Side-chain swaps in a nanobody modelled against a DUF1508 domain-containing protein

This site posed the problem of covering strands and an adjoining helix in which aromatic and aliphatic side chains were mixed with polar and charged ones. A binder had to bury the greasy patches without stranding polar groups away from water. The target was a DUF1508 domain-containing protein from an unclassified Candidatus Sulfopaludibacter, possibly a single domain of it. All structures and binding outcomes here were computer predictions, not measurements.

Target sequence: MGQSFTFIDTAGSQAQYTVYDQDHHHEFYWSTDHGDHGLAPSYAQAQDQARTVLKASMAVRRKTERDRTHR

Starting nanobody sequence: QVQLQESGGGLVQAGGSLRLSCAASGSTFNIIFWGWYRQAPGKEREFVATITRGGYTFYADSVKGRFTISRDNAKNTVYLQMNSLKPEDTAVYYCAVGQLPSSDSDKFRVYWGQGTQVTVSS

The two are predicted to dock like this:
């Protein structure tokens, strides 16, 4: 069972990530709306990893969109 | 099913370096992350490093700056370069991979290798 969270960056963009507690063996799977996945040793670290990756991917998407509108 | 084979462990003096390898075989489609964990005698298995399919890397604080995780996609292999080794790094090192089996499955699977011993002498 996964729990979803909304991340809002400083530019106001929003995206979600999900953290799963797959079992009791310190294996916390996470995923983001932007298609990244990972595994972390704790729930807190899963959230930190997911947020780090999502922040980076949101920044890349903003730059790509900006470049298209400014030629 | 994914089979994992670690290699590269051994005995090394403090301050030395080792490179661990983990080769994946079998049904290796849709592997979405790779990782290294370690377990010293009498202790819980602890996280060392992970790399995602997108290339993001994460490290335990105790190894940051000394260890580097990387992948060779052509060889289905993940590596752990361990520099500036300390006696505290002595452990069995395990490779792990996460696989999302099919689009109809809501579960991923984690596969573990058998482990390779790393011993760092003072």
């Amino acid at each position: 069972m996964g729990q979803s969270f909304t991340f809002i960056d400083t530019a106001g963009s929003q995206a979600q990530y999900t953290v799963y507690d797959q079992d009791h063996h310190h294996e916390f799977y996470w995923s983001t709306d932007h298609g990244d996945h990972g595994l972390a040793p704790s729930y807190a670290q899963a959230q930190d990893q997911a947020r780090t990756v999502l922040k980076a991917s949101m920044a890349v998407r903003r730059k790509t969109e900006r470049d298209r509108t400014h030629r | 099913q994914v089979q994992l084979q670690e290699s590269g462990g051994g005995l090394v003096q403090a301050g030395g370096s080792l490179r661990l390898s983990c080769a994946a075989s079998g049904s290796t489609f849709n592997i979405i992350f790779w990782g290294w964990y370690r377990q010293a005698p009498g202790k819980e298995r602890e996280f060392v490093a992970t790399i995602t399919r997108g290339g993001y890397t994460f490290y335990a604080d105790s190894v940051k700056g000394r260890f580097t995780i990387s992948r060779d996609n052509a060889k289905n292999t993940v590596y752990l370069q361990m520099n500036s080794l300390k006696p505290e790094d002595t452990a069995v090192y395990y490779c792990a991979v996460g696989q999302l089996p099919s689009s109809d499955s809501d579960k991923f699977r984690v596969y573990w290798g058998q482990g390779t011993q790393v011993t760092v002498s003072s």

Residues were numbered sequentially along each chain, not by an antibody scheme. At the start, the binder's CDR1 lay on target strand residues Y29 and H37 to L39, CDR2 reached W30 and the helix from Q49 to A56, and CDR3 met Y29. The framework touched target E27, L39 and P41. Each candidate was made from the best design so far and compared with it.

Candidate 1. The swap was F to P at position 108 in CDR3, where the phenylalanine had rested on target Y29. Predicted binding was improved, and the proline was carried forward. It kept the Y29 contact, while binder D106 came to lie against target Y20. Proline restricts the backbone and may have held the loop in a shape that suited both tyrosines.

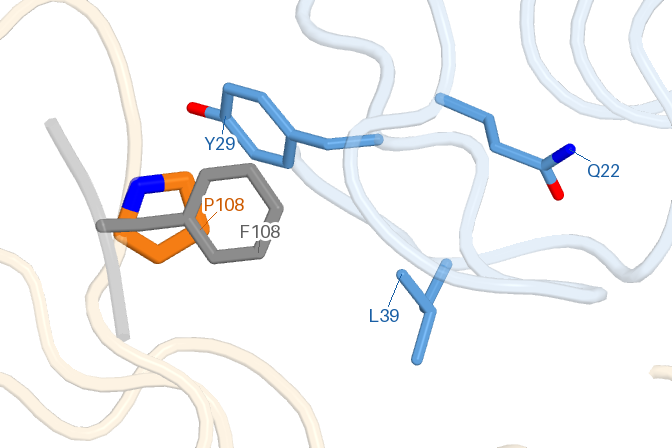
F to P at position 108 beside target Q22, Y29 and L39, with the old side chain gray, the new one orange and target residues blue. The close-ups each come from a single predicted structure, whose polar contacts are dashed; the text follows the consensus of the predictions, so the two can differ.

Candidate 2. This combined F to L at position 33 (CDR1), F to G at position 58 (CDR2) and D to E at position 106 (CDR3). F33 had covered target Y29, G38 and L39, F58 had lain along helix residues Q49, T52 and V53, and D106 had met Y20. The set was predicted to destabilize the complex severely, and no reliable arrangement emerged. Losing both aromatic rings may have removed too much buried surface, though no swap could be blamed individually.

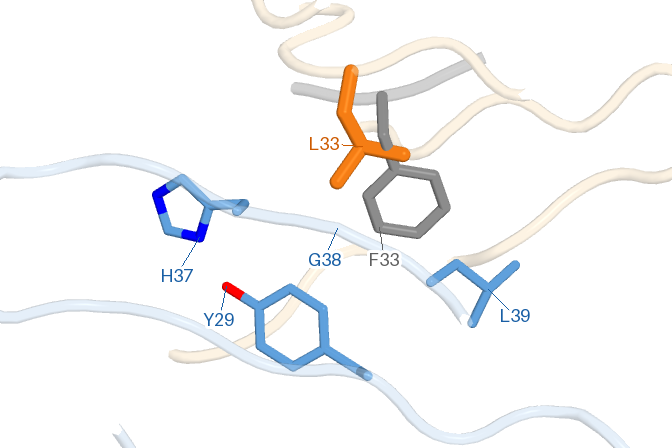
F to L at position 33, with target Y29, H37, G38 and L39.

Candidate 3. In CDR2, the swap was T to I at position 50, whose threonine had only grazed target L39 and Q49. The candidate was predicted to bind more tightly and became the best design so far. Isoleucine settled onto target G38 and L39. Because glycine has no side chain, the larger, nonpolar residue probably filled space above the strand that threonine had left open.

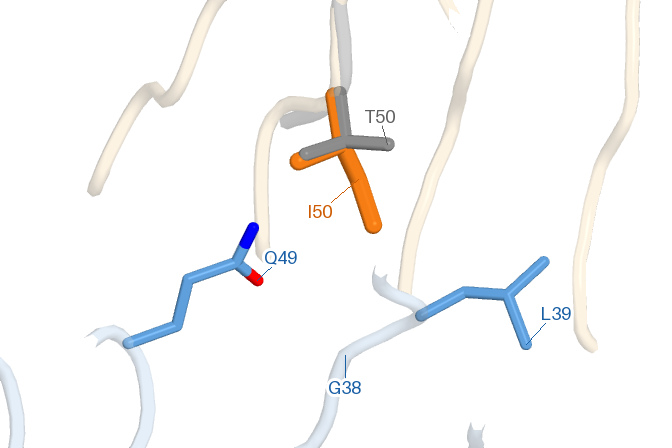
T to I at position 50, near target G38, L39 and Q49.

Candidate 4. The swap was D to P at position 106, where the aspartate had leaned on target Y20 and formed a backbone hydrogen bond with it. Predicted binding was essentially unchanged, so D106 stayed. Proline still touched Y20 but lacked the hydrogen bond, suggesting that neither the bond nor the charge was essential.

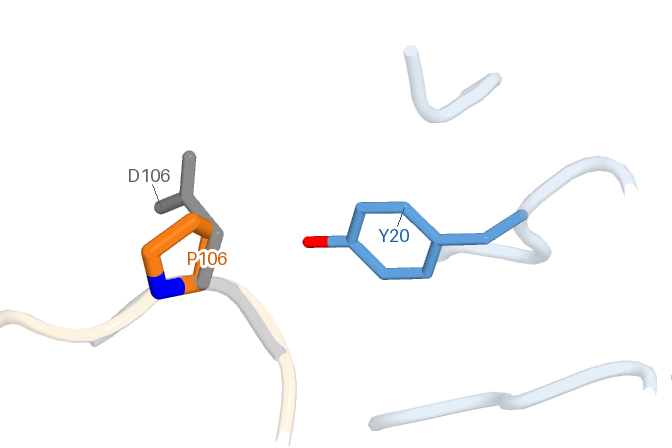
D to P at position 106, beside target Y20.

Candidate 5. The swaps were F to R at position 33, F to Q at position 58 and D to V at position 106. The old residues had contacted, respectively, the target strands (Y29 and H37 to L39), the helix (Q49, T52 and V53) and Y20. Together they were predicted to be very harmful, leaving the binder without a credible placement. Burying charged and polar groups in place of phenyl rings was a plausible cost.

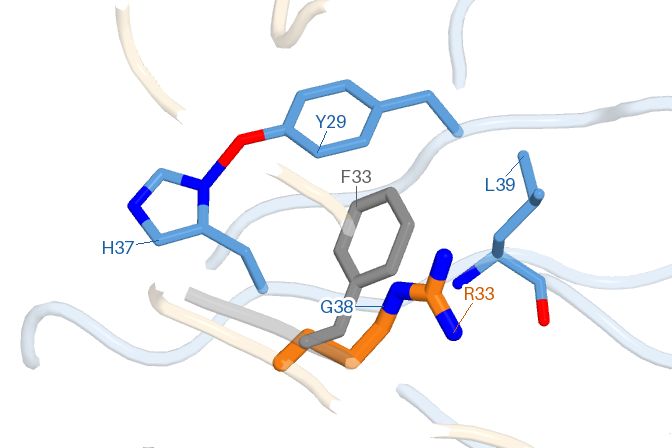
F to R at position 33, with target Y29, H37, G38 and L39.

Candidate 6. This made the CDR3 swap K to F at position 107. The lysine had lain against target Y20 and Y29 and formed a salt bridge with D23. Predicted binding was reduced. Phenylalanine touched Y20 and Q22 instead, which apparently did not repay the loss of the charge pair and the Y29 contact.

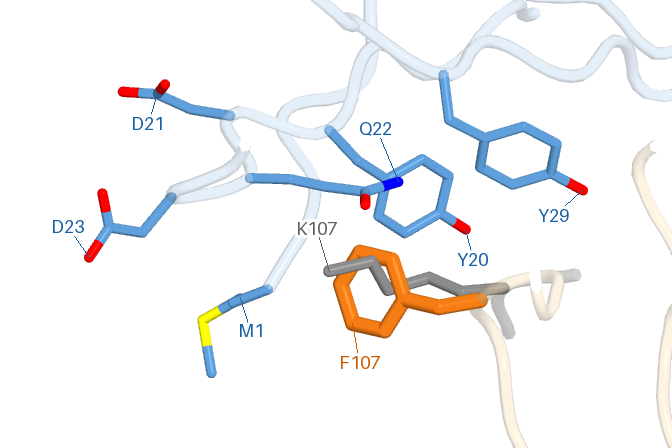
K to F at position 107, among target Y20, Q22, D23 and Y29.

Candidate 7. T to S at position 52 and R to P at position 53, both in CDR2, accompanied P to H at position 108. Binder T52 had sat against target W30, R53 had brushed G35 and H37, and P108 had rested on Y29. The candidate was predicted to bind far more weakly and could not be placed with confidence. Adding a proline to one loop and removing one from another may have reshaped both.

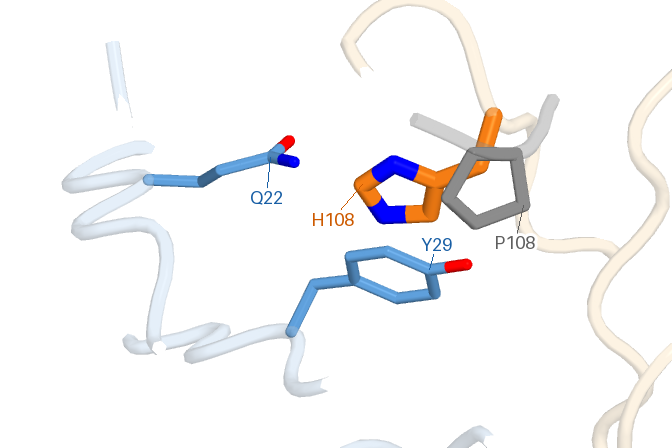
P to H at position 108, near target Q22 and Y29.

Candidate 8. The swap was L to I at position 100, a CDR3 residue in faint contact with target Y29 and H37. It was predicted to be harmful. Isoleucine touched the same residues just as lightly, so the contacts did not explain the result.

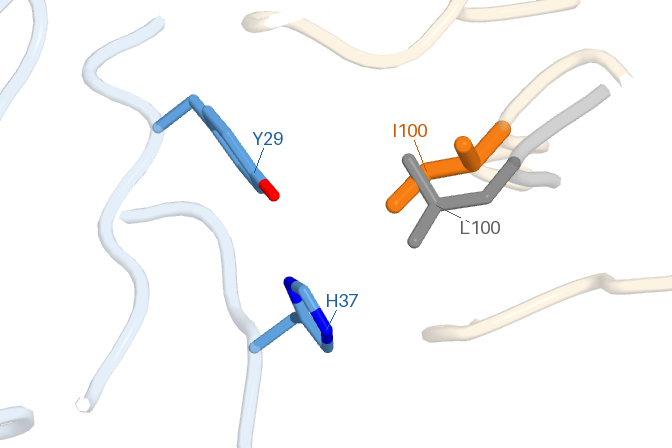
L to I at position 100, with target Y29 and H37.

Candidate 9. This joined I to T at position 50, D to P at position 106 and P to F at position 108, whose residues had touched target G38 and L39, Y20, and Y29, respectively. Predicted binding was greatly reduced. Threonine only skimmed L39 and Q49, P106 and F108 kept their tyrosine partners, and binder K107 left Y20. Since P106 alone had been predicted to be harmless, the two reversions to starting residues were the likely cause.

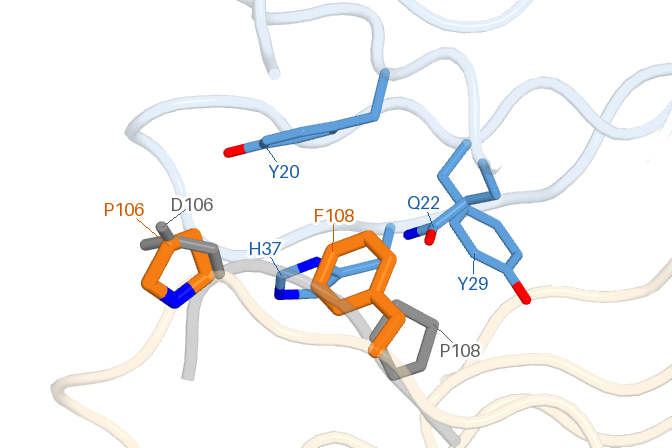
P to F at position 108 and D to P at position 106, with target Y20, Q22, Y29 and H37.

Candidate 10. In CDR2, the swap was G to I at position 54, where glycine had barely reached target D36. It was predicted to destabilize the complex strongly. Isoleucine pressed on target D36 and V53, binder R53 gained a salt bridge to D36, and L100 closed on H37, while K107 lost Y20. The added contacts did not account for the outcome. A branched side chain may have strained a turn that needed glycine's flexibility.

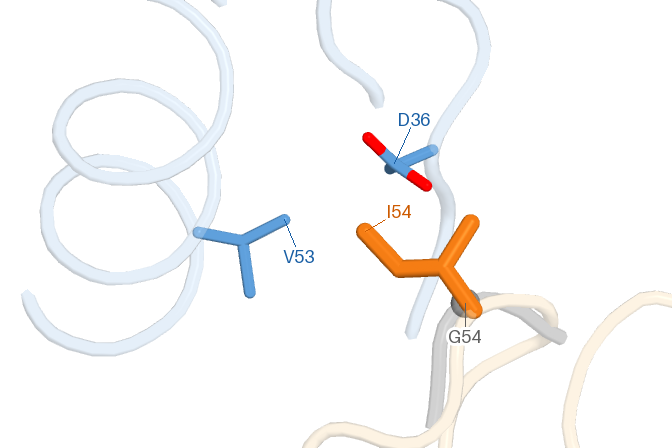
G to I at position 54, beside target D36 and V53.

Candidate 11. The swap was Y to I at position 56, a CDR2 tyrosine that had spanned target V53 and A56. Much weaker binding was predicted. Isoleucine reached only V53, and elsewhere binder L100 gained H37 while D106 lost Y20. The shorter side chain probably could not cover successive helical turns as the ring had.

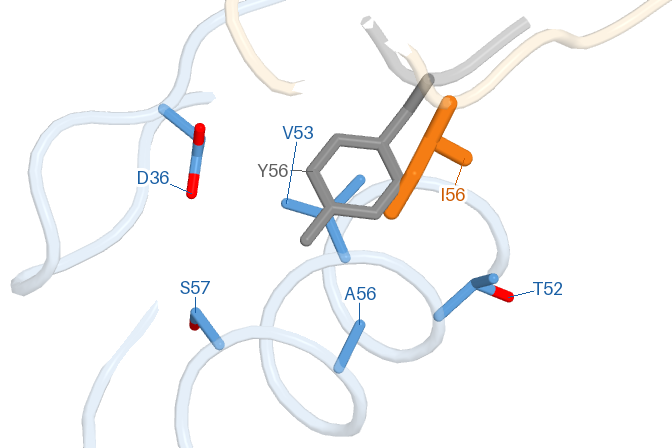
Y to I at position 56, with target T52, V53, A56 and S57.

Candidate 12. This tested P to F at position 108 alone, replacing the proline that lay on target Y29. The swap was predicted to be very harmful, and no dependable binding geometry was found. The result supported a role for proline in shaping CDR3, since either ring had been able to reach Y29 in earlier designs.

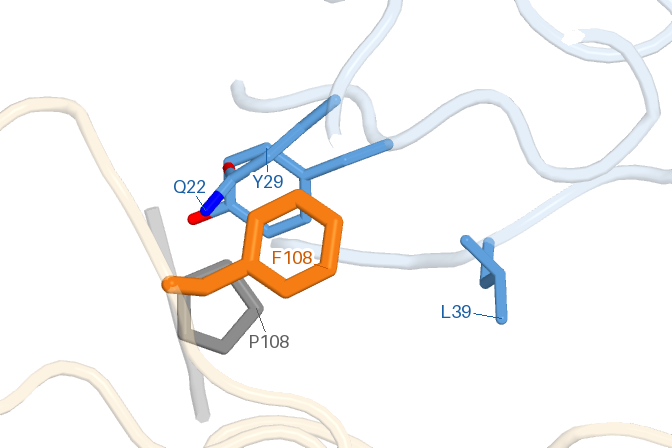
P to F at position 108, near target Q22, Y29 and L39.

Candidate 13. The swap was F to H at position 33, where the ring had covered target Y29, H37, G38 and L39. The candidate was predicted to bind more weakly. Histidine kept only L39 and hydrogen-bonded to its backbone. Binder I50 also lost G38 and L39, and K107 lost Y20. The polar ring seemed to disturb a nonpolar cluster worth more than the new bond.

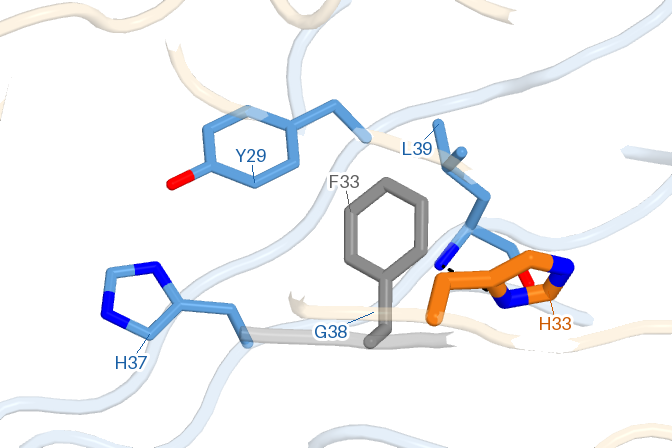
H in place of F at position 33, with target Y29, H37, G38 and L39.

Candidate 14. The swaps were I to T at position 50, P to Y at position 108 and R to N at position 109 in CDR3. I50 had contacted target G38 and L39, P108 had contacted Y29, and R109 had no stable partner. Predicted binding fell sharply, with no trustworthy model of the complex. Giving up both earlier gains probably sufficed, so the effect of N109 remained unknown.

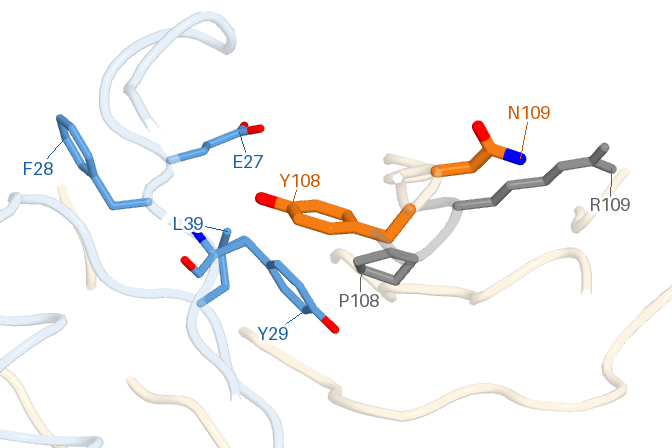
P to Y at position 108 and R to N at position 109, with target E27, F28, Y29 and L39.

Candidate 15. The swap was I to W at position 50, where isoleucine had fitted over target G38 and L39. It was predicted to destabilize the complex greatly, and the binder found no convincing position. A space that threonine had underfilled was probably too small for an indole ring.

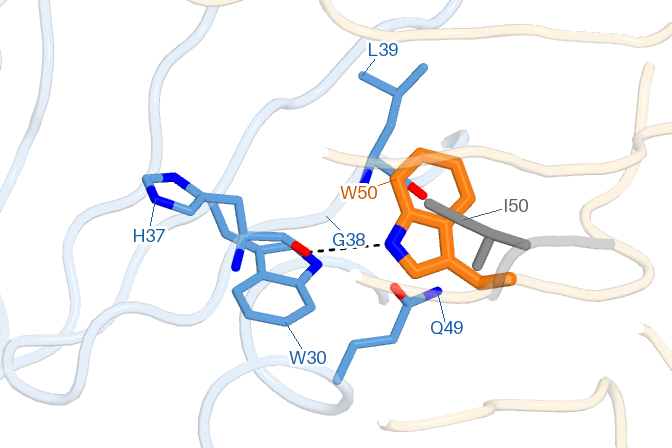
I to W at position 50, among target W30, H37, G38, L39 and Q49.

Candidate 16. This made the swap D to T at position 106, the residue that touched target Y20 and shared a backbone hydrogen bond with it. It was predicted to be harmless but no better, and was not kept. Threonine met Y20 without the bond, and binder W112 slipped off target E27. As with proline, the position appeared tolerant.

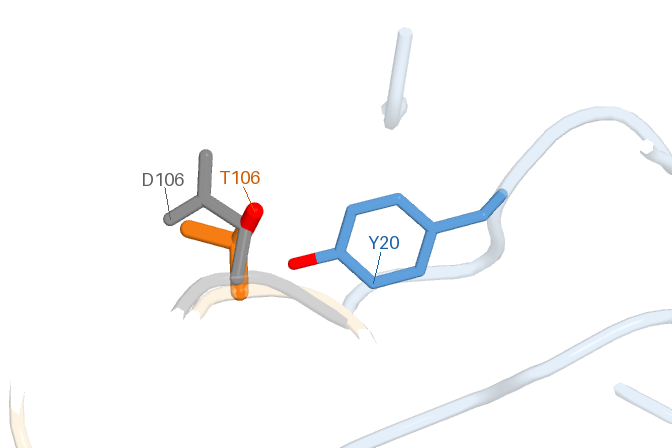
D to T at position 106, beside target Y20.

Candidate 17. The swap was T to I at position 52, where the binder's threonine had sat against target W30. Predicted binding was much reduced, and the placement became uncertain. Isoleucine may have been too large here, or the hydroxyl may have helped to organize CDR2.

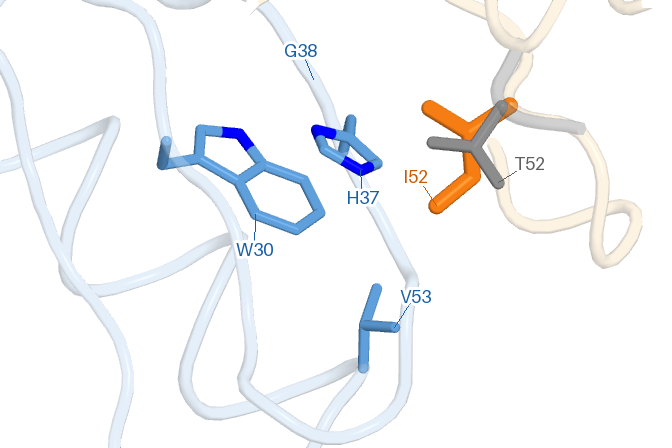
T to I at position 52, with target W30, H37, G38 and V53.

Candidate 18. This combined I to N at position 32 and F to V at position 33, both in CDR1, with Q to K at position 99 in CDR3. I32 had touched target H37, F33 had covered Y29 and H37 to L39, and Q99 had no lasting contact. The set was predicted to stabilize the complex and was carried forward. N32 kept H37, V33 kept G38 and L39, and K99 grazed Y29. Binder L100 now lay against Y20, Y29 and H37, while D106 and K107 left Y20. The smaller valine may have made room for L100, but no swap was tested alone.

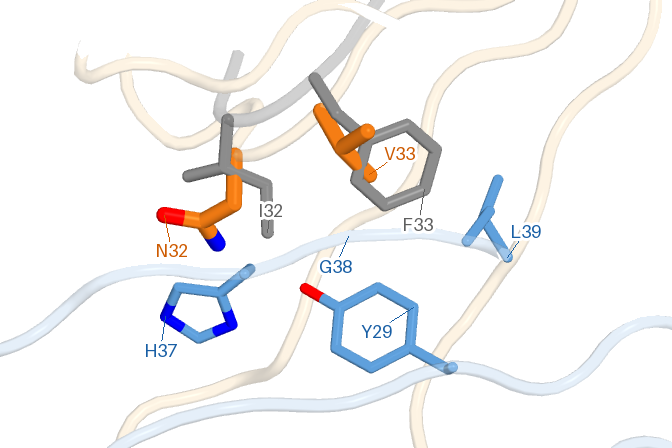
F to V at position 33 and I to N at position 32, with target Y29, H37, G38 and L39.

Candidate 19. The swaps were N to V at position 32, F to L at position 58 and K to R at position 99. N32 had met target H37, F58 had lain on Q49, T52 and V53, and K99 had brushed Y29. The candidate was predicted to bind far more weakly and had no well-defined placement. Loss of the ring on the helix was a plausible cause, although position 58 was never changed by itself.

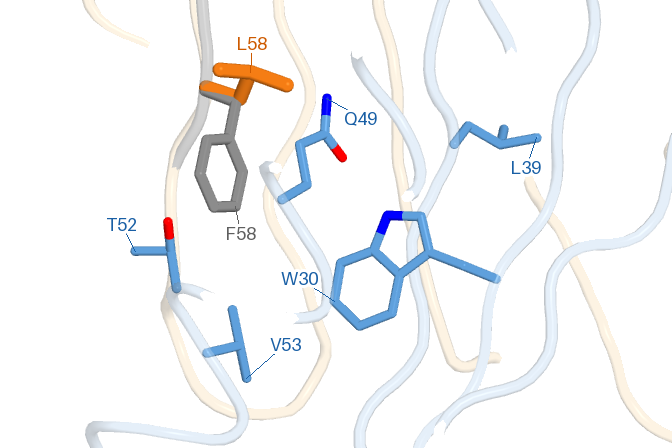
F to L at position 58, laid onto the earlier design's pose, with target W30, L39, Q49, T52 and V53.

Candidate 18 was the best design overall, differing from the start by N32, V33, I50, K99 and P108. It was predicted to bind far more tightly than the starting nanobody, with moderate confidence in the modelled interface.

Final nanobody sequence: QVQLQESGGGLVQAGGSLRLSCAASGSTFNINVWGWYRQAPGKEREFVAIITRGGYTFYADSVKGRFTISRDNAKNTVYLQMNSLKPEDTAVYYCAVGKLPSSDSDKPRVYWGQGTQVTVSS

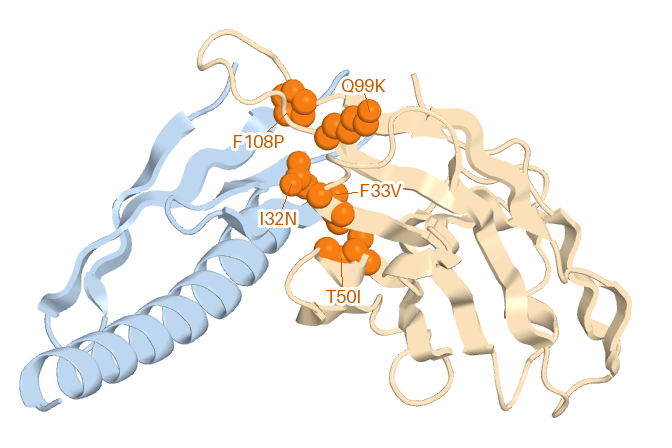
The whole final complex, with the target pale blue, the binder pale orange and the side chains that differ from the start as orange spheres.

The predictions favored nonpolar side chains of fitting size over target G38 and L39, supplied by binder V33 and I50 and supported by V110 on L39. Along the helix, they favored the aromatic Y56 on target V53 and A56 and, less certainly, F58 on Q49, T52 and V53. CDR2 also did best with threonine at position 52 against W30 and glycine at 54. In CDR3, the preferred arrangement put L100 among target Y20, Y29 and H37, and P108 against Y20, Q22 and Y29, with a backbone hydrogen bond to Q22. Binder N32 on H37, F47 on P41 and W112 on E27 completed the interface, while position 106 accepted proline or threonine.

The predictions argued against a polar ring at binder position 33, threonine or tryptophan at 50, isoleucine at 52, 54, 56 or 100, and aromatic residues at 107 or 108. Close fit and loop shape appeared to matter more than added bulk or an extra polar bond.